Antibody Fv variants against a Pseudovibrio DUF3617 family protein

The surface covered by the binder lay on a DUF3617 family protein from Pseudovibrio, and consisted of several strands and their adjoining loops, with a mixture of charged, polar and hydrophobic side chains. The binder was an antibody Fv, and the target sequence may represent a single domain of the protein. Nothing here was measured: every structure and outcome was a computed prediction.

Target sequence: MKLRQTTFMCMFFSTFAFLVSAAQAQTACEVRKSEMAELGDWENPKARLKELSQIEVEGQCLDGQLVVRARAFTSCSPRDCKWGWAPGQLSFSGVLTFRFGGFFKAQHIELRPMGERIQAYVRTENHDPTIPNKTRSYILVRQ

Starting Fv: VH: QITLKESGPTLVKPTQTLTLTCTVSGFSLELYEVHWIRQPPGKALEWLGVIYSDGIPVYNAAFMSRLTITKDNSKNQVVLTMNNMDPVDTATYYCARNLYSGSGFAYWGQGTLVTVSS VL: DIQMTQSPSSLSASVGDRVTITCKASQDIDDDYAWYQQKPGKAPKLLIYDASKRFTGVPDRFSGSGYGTDFTFTISSLQPEDIATYFCQQYNSFIWTFGQGTKLEIK

Predicted complex (target, then binder):
Amino acid sequence: MKLRQTTFMCMFFSTFAFLVSAAQAQTACEVRKSEMAELGDWENPKARLKELSQIEVEGQCLDGQLVVRARAFTSCSPRDCKWGWAPGQLSFSGVLTFRFGGFFKAQHIELRPMGERIQAYVRTENHDPTIPNKTRSYILVRQ
Amino acid sequence: QITLKESGPTLVKPTQTLTLTCTVSGFSLELYEVHWIRQPPGKALEWLGVIYSDGIPVYNAAFMSRLTITKDNSKNQVVLTMNNMDPVDTATYYCARNLYSGSGFAYWGQGTLVTVSS
Amino acid sequence: DIQMTQSPSSLSASVGDRVTITCKASQDIDDDYAWYQQKPGKAPKLLIYDASKRFTGVPDRFSGSGYGTDFTFTISSLQPEDIATYFCQQYNSFIWTFGQGTKLEIK
Repeated sequence: MKLRQTTFMCMFFSTFAFLVSAAQAQTACEVRKSEMAELGDWENPKARLKELSQIEVEGQCLDGQLVVRARAFTSCSPRDCKWGWAPGQLSFSGVLTFRFGGFFKAQHIELRPMGERIQAYVRTENHDPTIPNKTRSYILVRQ
Repeated sequence: QITLKESGPTLVKPTQTLTLTCTVSGFSLELYEVHWIRQPPGKALEWLGVIYSDGIPVYNAAFMSRLTITKDNSKNQVVLTMNNMDPVDTATYYCARNLYSGSGFAYWGQGTLVTVSS
Repeated sequence: DIQMTQSPSSLSASVGDRVTITCKASQDIDDDYAWYQQKPGKAPKLLIYDASKRFTGVPDRFSGSGYGTDFTFTISSLQPEDIATYFCQQYNSFIWTFGQGTKLEIK
């Protein structure tokens, strides 16, 4: 008799703790999202042909987990060339990075907020190993 | 050459757990995400979820309570696990890769039909 | 979730006809969408991505247009090998969705 009542209390307590923990995780995620300076639309007003012209950074809390993605553009004629959405990851030092798989190359972007501006380090790694890797830095402003 | 191939059981009983493996070749799971899509017979395609290159999965809300996607980069394998199967889950299951990150699916596996019945 | 609604659900046309299929998104998706061809028993094949770009090897009779919420797929001169079901798909949101499909037959 008392064993059943104890089991019910343990299950009820476990269910309650799970619900509170899930709600706390979602709320904590929304706070982290609101504090992320990298979020938003960034442009390079001095972009030349084939240079990074824009990066859009978005975040969403999915089941208490902050998922960040970015979409990047390079200056092309007549319209900018789009890199599709790629997921973001924080490095050990807290630097936000993205990896974009392309047709013939992979692009790696590292973002560093600088007050009202953001610095983007872009490393290009060609699938053809005879083509050297390149790294370029851009200063972007909010759109 | 980029290839994807689904493998696993073709018949599952209601309430059982489905496990499918997507074996990839011609690209690195460290650089490209892989998606799972299913198609019930005669019906529309349904996106199930993705596992990104960094190992983070994102699931369709309709399936997230019973869906898990994992990968092993060294084995070139992406694994779908779906709990509590029901006859309505009868479908052809595909794994696919984007043309480029975050775009349309240029590369598809041949698909595997999974039937859920008593 | 972003809903993709295709029209029509099925259609018959003659060889040489111009065929048009539309897709409507429940919210603005820019040009983040694709069109697929699927033949019975086969995986879908990508035809059009980013609204209007043809995938490698796709004949130029296939084209796409649109931006925002209203999208159009066109076969300029229908060929016998174009018998298939056609699907649109959005990749603008974190969760991706497909249209219900349009079955195309030759009369």

Residues are numbered sequentially along each chain, without an antibody numbering scheme. Each round ranked a variant against the working design, meaning the best design up to that point. The starting Fv could not be placed on the target with confidence.

Round 1 made heavy-chain S101F in CDR-H3, where the serine had no assignable contacts. The predicted effect was negative, and the mutation was dropped. The variant also lacked a reliable placement, so contacts could not explain why the aromatic ring fared worse.

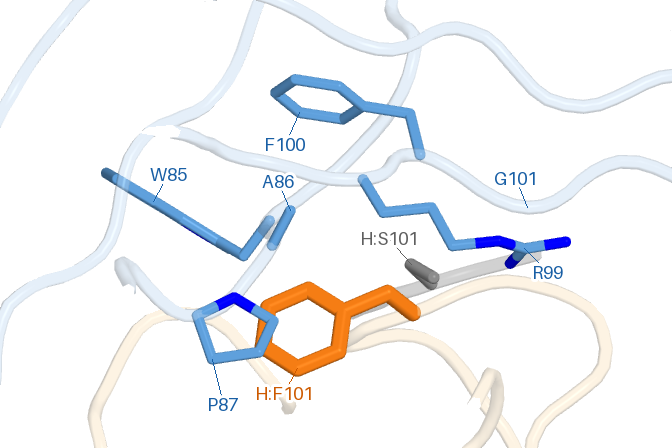
Heavy-chain S101F near target Trp85, Pro87 and Arg99, with the old side chain in gray, the new one in orange and target residues in blue. Only one of the repeated predictions is pictured each time, with dashes for its possible hydrogen bonds; the discussion ignores those that don't recur across predictions.

Round 2 tried light-chain D50W, exchanging a CDR-L2 aspartate with no known partner for a large aromatic residue. Predicted binding was essentially unchanged. The position of the Fv remained uncertain, and the starting sequence stayed as the working design.

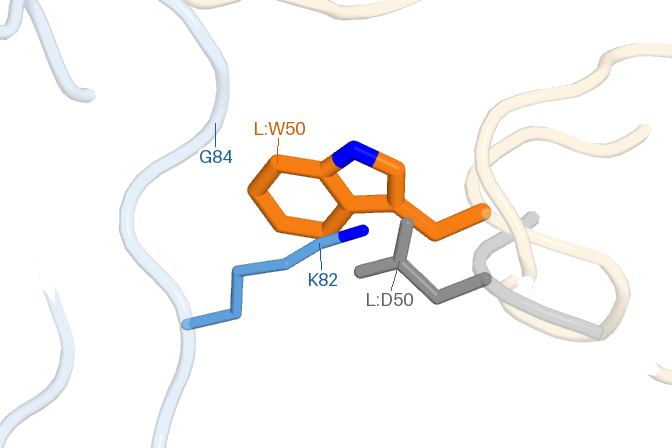
Light-chain D50W, with target Lys82 and Gly84.

Round 3 returned to CDR-H3 with heavy-chain G102W, at a glycine whose contacts were likewise undefined. The result was a large predicted gain, and the variant became the working design. The Fv now took a definite position, with the tryptophan resting against target Arg69, Trp85 and Pro87. An indole offers a broad face to arginine, aromatic and proline side chains, so it probably supplied an anchor that glycine could not.

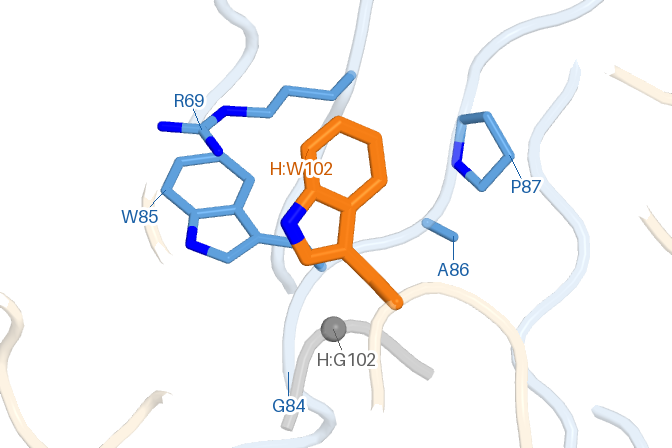
Heavy-chain G102W among target Arg69, Trp85, Ala86 and Pro87.

Round 4 combined heavy-chain E33R in CDR-H1 with light-chain D32E in CDR-L1. Heavy-chain Glu33 had only grazed target Pro87, while light-chain Asp32 had formed a salt bridge with target Lys82 and a hydrogen bond to target Trp85. The pair scored far below the working design and was discarded. No dependable binding geometry remained. An added arginine may have been unwelcome near a surface already bearing basic residues, or the longer glutamate may have fitted poorly, but the two effects could not be separated.

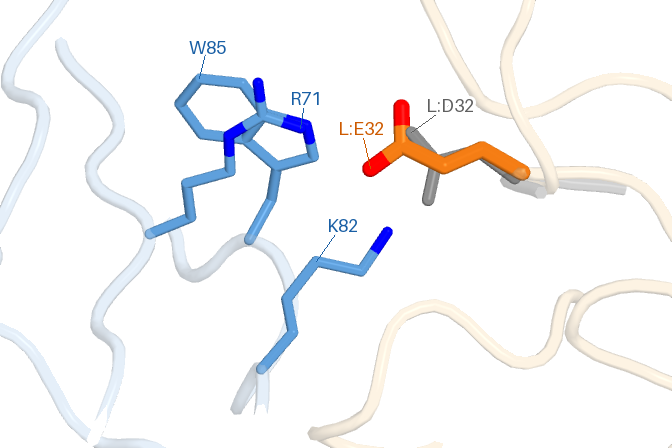
Light-chain D32E, laid onto the earlier design's pose, with target Arg71, Lys82 and Trp85.

Round 5 made light-chain F94S in CDR-L3. The phenylalanine had lain across target Gln60, Leu62, Val67, Val68 and Arg69. Predicted binding was sharply reduced, and phenylalanine was retained. With serine, the Fv had no settled position on the target. A small polar side chain presumably could not cover the hydrophobic strand surface around target Leu62 and Val67.

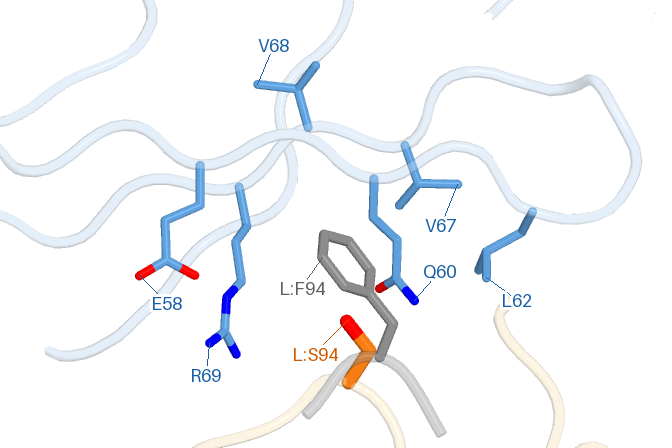
Light-chain F94S beside target Gln60, Leu62, Val67 and Arg69.

Round 6 tested light-chain F94Y, adding a hydroxyl to the ring that covered that same patch. This was a predicted loss, so the working design stood. The tyrosine still met target Leu62 and Val67 and made a backbone hydrogen bond to Gln60, but no longer packed against Val68 or Arg69. The heavy-chain contacts shifted too: Val58 moved from target Leu62 to Val67, Tyr59 gained a backbone hydrogen bond to target Gln65, and Ala61 reached target Asp63. Accommodating the hydroxyl seemed to displace the interface, at a cost the new contacts did not repay.

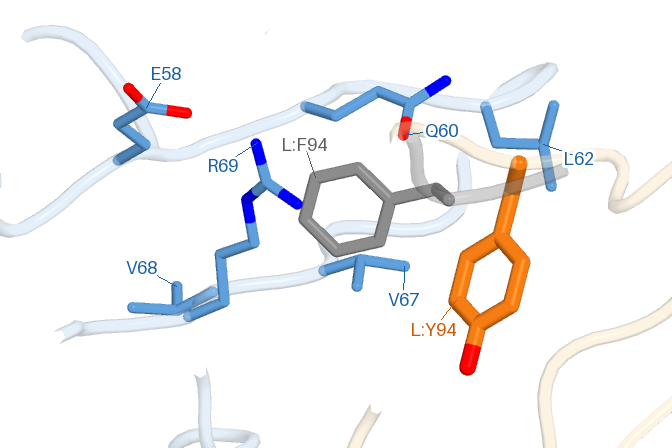
Light-chain F94Y, with target Gln60, Leu62, Val67, Val68 and Arg69.

Round 7 introduced heavy-chain L31F/Y100H. Leu31, in CDR-H1, had rested on target Arg99. Tyr100, in CDR-H3, had lain along target Gly101, Gly102 and Phe103 and hydrogen-bonded to the Phe103 backbone. The variant scored about level with the working design and was not kept. The new phenylalanine maintained the Arg99 contact, while the histidine touched Gly102 and Phe103 without the hydrogen bond. Neighboring heavy-chain Ser101 picked up target Ala86 and a hydrogen bond to the target Arg99 backbone, which may have offset what was lost.

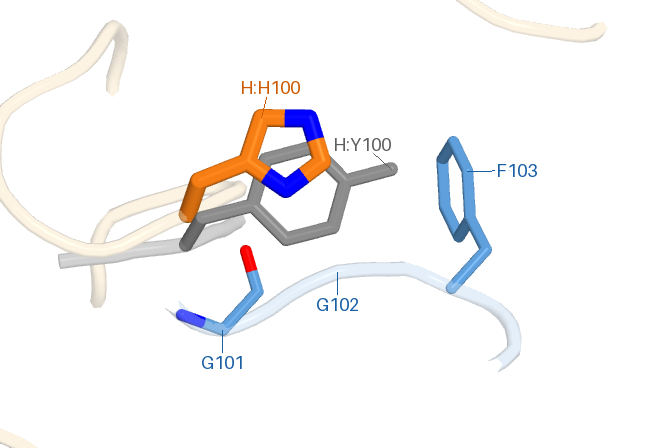
Heavy-chain Y100H alongside target Gly101, Gly102 and Phe103.

Round 8 made heavy-chain P57T in CDR-H2, where the proline had no consistent contact with the target. The variant was expected to be a stronger binder, and the mutation was carried forward. The threonine formed a backbone hydrogen bond to target Gln65, and adjacent heavy-chain Val58 gained contact with target Val67. Proline lacks an amide hydrogen and restricts the main chain, so replacing it probably let this segment engage the target strand more closely.

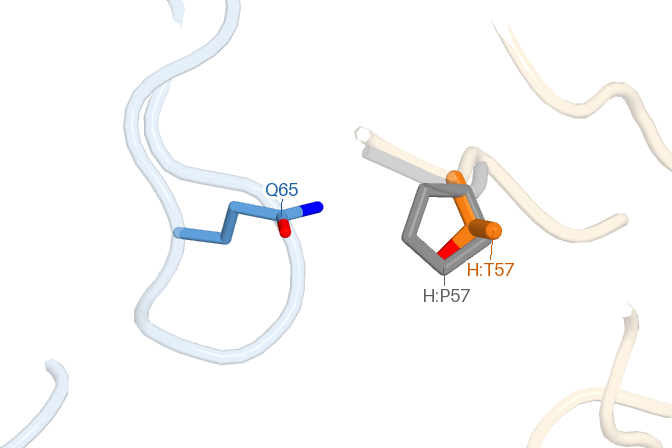
Heavy-chain P57T and target Gln65.

Round 9 tried heavy-chain Y32I/Y52W. Tyr32, in CDR-H1, had made marginal contact with target Arg99, and Tyr52, in CDR-H2, had sat against target Pro87. The predicted effect was strongly negative, and both tyrosines stayed. The isoleucine found no lasting partner, although the tryptophan still met Pro87. Heavy-chain Val58 lost target Val67, and heavy-chain Tyr100 lost its hydrogen bond to target Phe103. In exchange, heavy-chain Trp102 reached target Ala86 and light-chain Asp32 gained a salt bridge with target Lys82. These scattered changes suggested that the loops had been reseated, though neither mutation could be blamed individually.

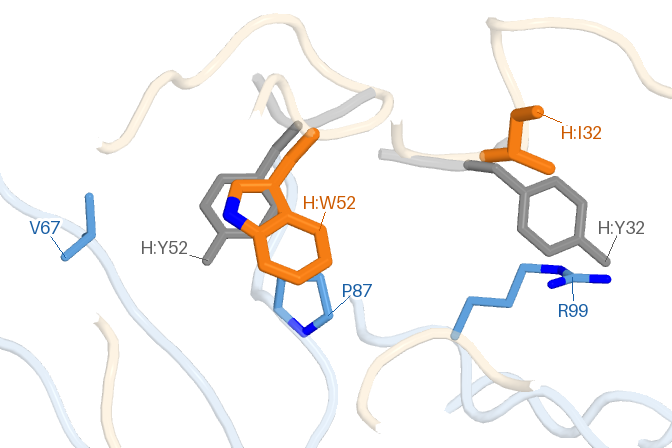
Heavy-chain Y32I/Y52W, with target Val67, Pro87 and Arg99.

Round 10 made heavy-chain W102K, replacing the indole that contacted target Arg69, Trp85 and Pro87. A large predicted loss followed, and the mutation was rejected. The complex could no longer be modelled with confidence. Lysine lacks a flat packing surface, the likeliest problem, and its positive charge may also have been unfavorable beside Arg69.

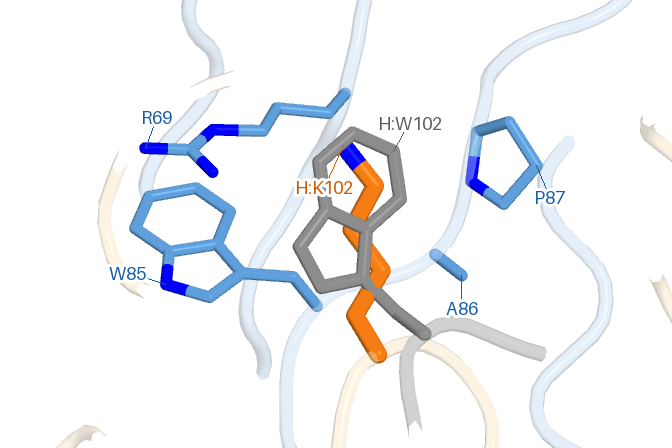
Heavy-chain W102K near target Arg69, Trp85 and Pro87.

Round 11 tested light-chain F55Y at a CDR-L2 position that did not regularly touch the target. The predicted effect was neutral, leaving the working design as it was. The tyrosine also stayed clear of the target, so its hydroxyl apparently had nothing to add or disturb.

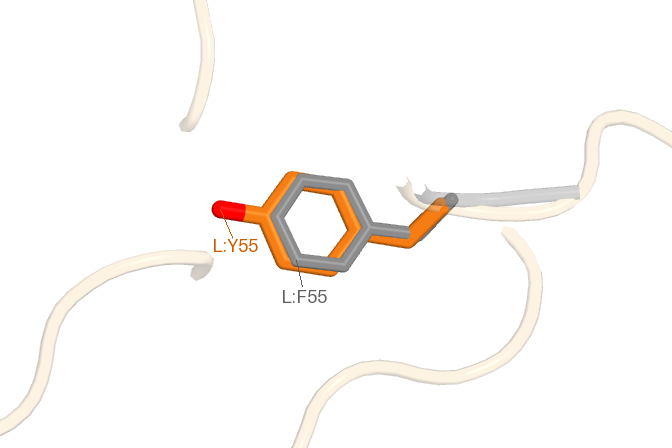
Light-chain F55Y, with no target residue close enough to be drawn.

Round 12 applied light-chain F94Y again, now in the design carrying heavy-chain Thr57. The phenylalanine had still covered target Gln60, Leu62, Val67, Val68 and Arg69. This variant was expected to be a much weaker binder and was set aside. This time no trustworthy placement emerged. Tyrosine had thus lost in both backgrounds, consistent with a patch that disfavored a polar group, although the contacts did not explain the larger penalty here.

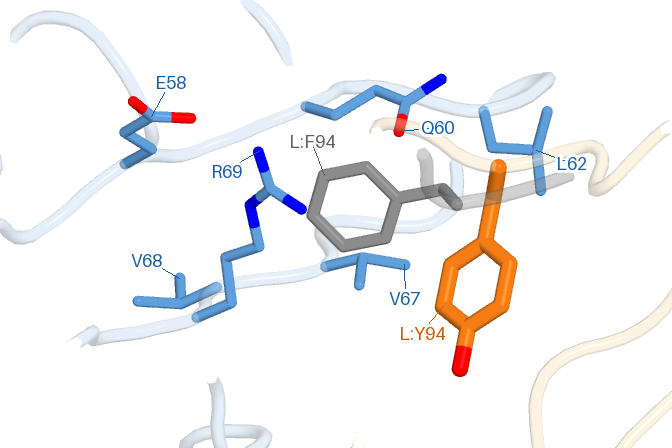
Light-chain F94Y in the heavy-chain Thr57 background, with target Gln60, Leu62, Val67 and Arg69.

Round 13 made heavy-chain Y100T, removing the ring that ran along target Gly101, Gly102 and Phe103, together with its hydrogen bond to the Phe103 backbone. Predicted binding was about the same, and tyrosine was kept. The threonine touched only Gly101, and heavy-chain Val58 lost target Val67. However, heavy-chain Leu99 took over contact with Phe103, and heavy-chain Ser101 again engaged target Ala86 and the Arg99 backbone. As with histidine, neighboring CDR-H3 residues appeared to compensate for a smaller side chain.

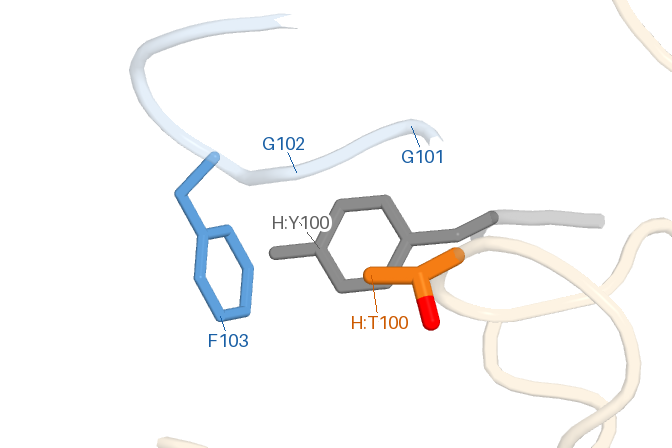
Heavy-chain Y100T beside target Gly101, Gly102 and Phe103.

Round 14 tried heavy-chain W102Q, putting a neutral amide where tryptophan had spanned target Arg69, Trp85 and Pro87. It scored far below the working design, which kept its tryptophan. The glutamine engaged only Trp85, through packing and a hydrogen bond between backbones. Heavy-chain Thr57 and Tyr100 lost their hydrogen bonds, and light-chain Phe94 lost target Val68. New contacts from heavy-chain Ser101 and a salt bridge from light-chain Asp32 to target Arg71 did not make up the difference. Since glycine, lysine and glutamine all fared poorly, the broad ring was probably what mattered.

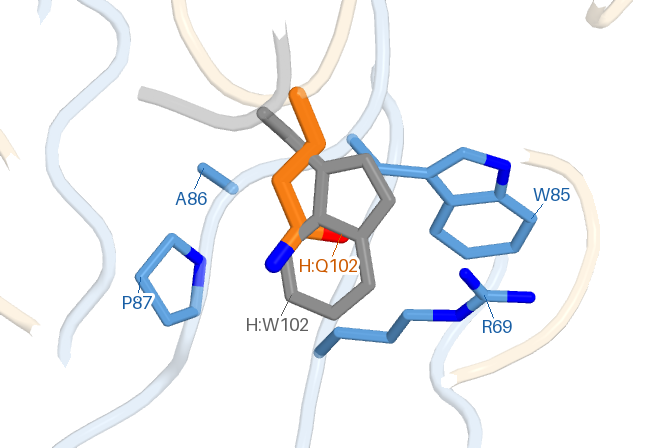
Heavy-chain W102Q, with target Arg69, Trp85, Ala86 and Pro87.

Round 15 introduced heavy-chain D54F/V58A in CDR-H2. Asp54 had leaned on target Gln89, and Val58 on target Leu62 and Val67. Predicted binding improved, and both mutations entered the working design. The phenylalanine extended across target Pro87, Gly88 and Gln89, whereas the alanine only brushed Leu62. Heavy-chain Tyr52 reached target Val67, heavy-chain Thr57 gained a side-chain hydrogen bond to target Gln65, and light-chain Phe94 traded target Val68 for Gly59. Hydrogen bonds from heavy-chain Ser53 to target Gln89 and from heavy-chain Tyr100 to target Phe103 disappeared. A ring plausibly suited the proline and glycine surface, and alanine may have allowed a closer approach, but neither mutation was tested alone.

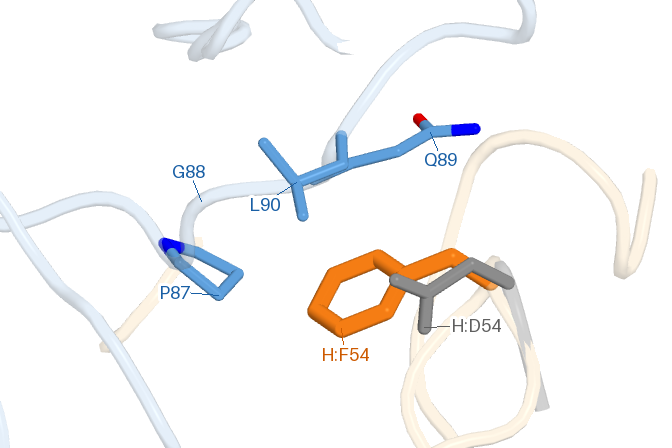
Heavy-chain D54F near target Pro87, Gly88, Gln89 and Leu90.

Round 16 made light-chain D32I, at an aspartate that in this working design hydrogen-bonded to target Trp85. There was no appreciable predicted gain or loss, and the aspartate remained. The isoleucine made only glancing contact with target Arg71 and Trp85. The hydrogen bond therefore seemed dispensable in this background, which also cautioned against attributing the loss in round 4 to this position alone.

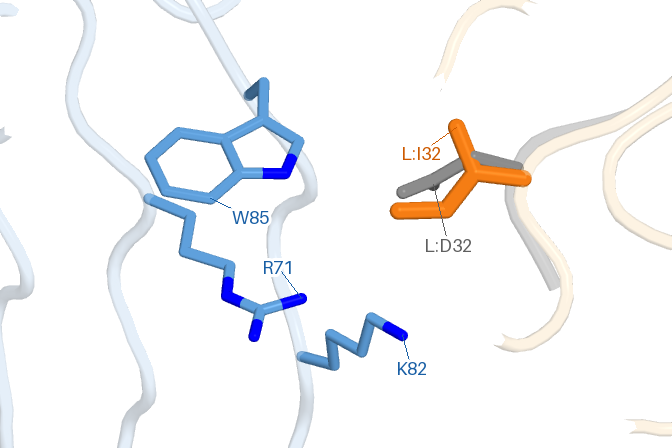
Light-chain D32I, with target Arg71, Lys82 and Trp85.

The best design overall was the round 15 variant, carrying heavy-chain D54F/P57T/V58A/G102W with the starting light chain. It scored far above the starting Fv, and its interface was predicted with confidence.

Final Fv: VH: QITLKESGPTLVKPTQTLTLTCTVSGFSLELYEVHWIRQPPGKALEWLGVIYSFGITAYNAAFMSRLTITKDNSKNQVVLTMNNMDPVDTATYYCARNLYSWSGFAYWGQGTLVTVSS VL: DIQMTQSPSSLSASVGDRVTITCKASQDIDDDYAWYQQKPGKAPKLLIYDASKRFTGVPDRFSGSGYGTDFTFTISSLQPEDIATYFCQQYNSFIWTFGQGTKLEIK

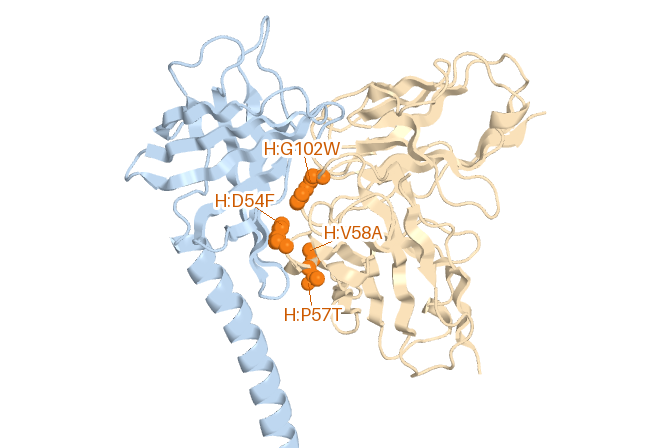
The whole final complex, with the target in pale blue, the binder in pale orange and the side chains that differ from the start as orange spheres.

The predictions favored an interface built on two aromatic anchors: heavy-chain Trp102 against target Arg69, Trp85 and Pro87, and light-chain Phe94 on the strand patch around target Leu62 and Val67. In heavy-chain CDR-H2, they preferred threonine to proline at position 57, where it could hydrogen-bond to target Gln65, and favored Phe54 over the target Pro87 to Gln89 stretch when paired with a small Ala58. Light-chain Asp30 and Asp31 formed modelled salt bridges with target Arg71 and Lys82, respectively, so acidic residues looked suitable there, though neither was varied. Heavy-chain positions 31 and 100 and light-chain position 55 tolerated the substitutions tried, and light-chain position 32 accepted isoleucine.

The predictions argued against glycine or flexible polar side chains at heavy-chain position 102, and against serine or even tyrosine at light-chain position 94. They also disfavored heavy-chain S101F in the starting background, heavy-chain Y32I/Y52W, and heavy-chain E33R combined with light-chain D32E. Overall, they favored keeping well-fitted rings on the target's two anchor patches over adding polar contacts at the expense of that packing.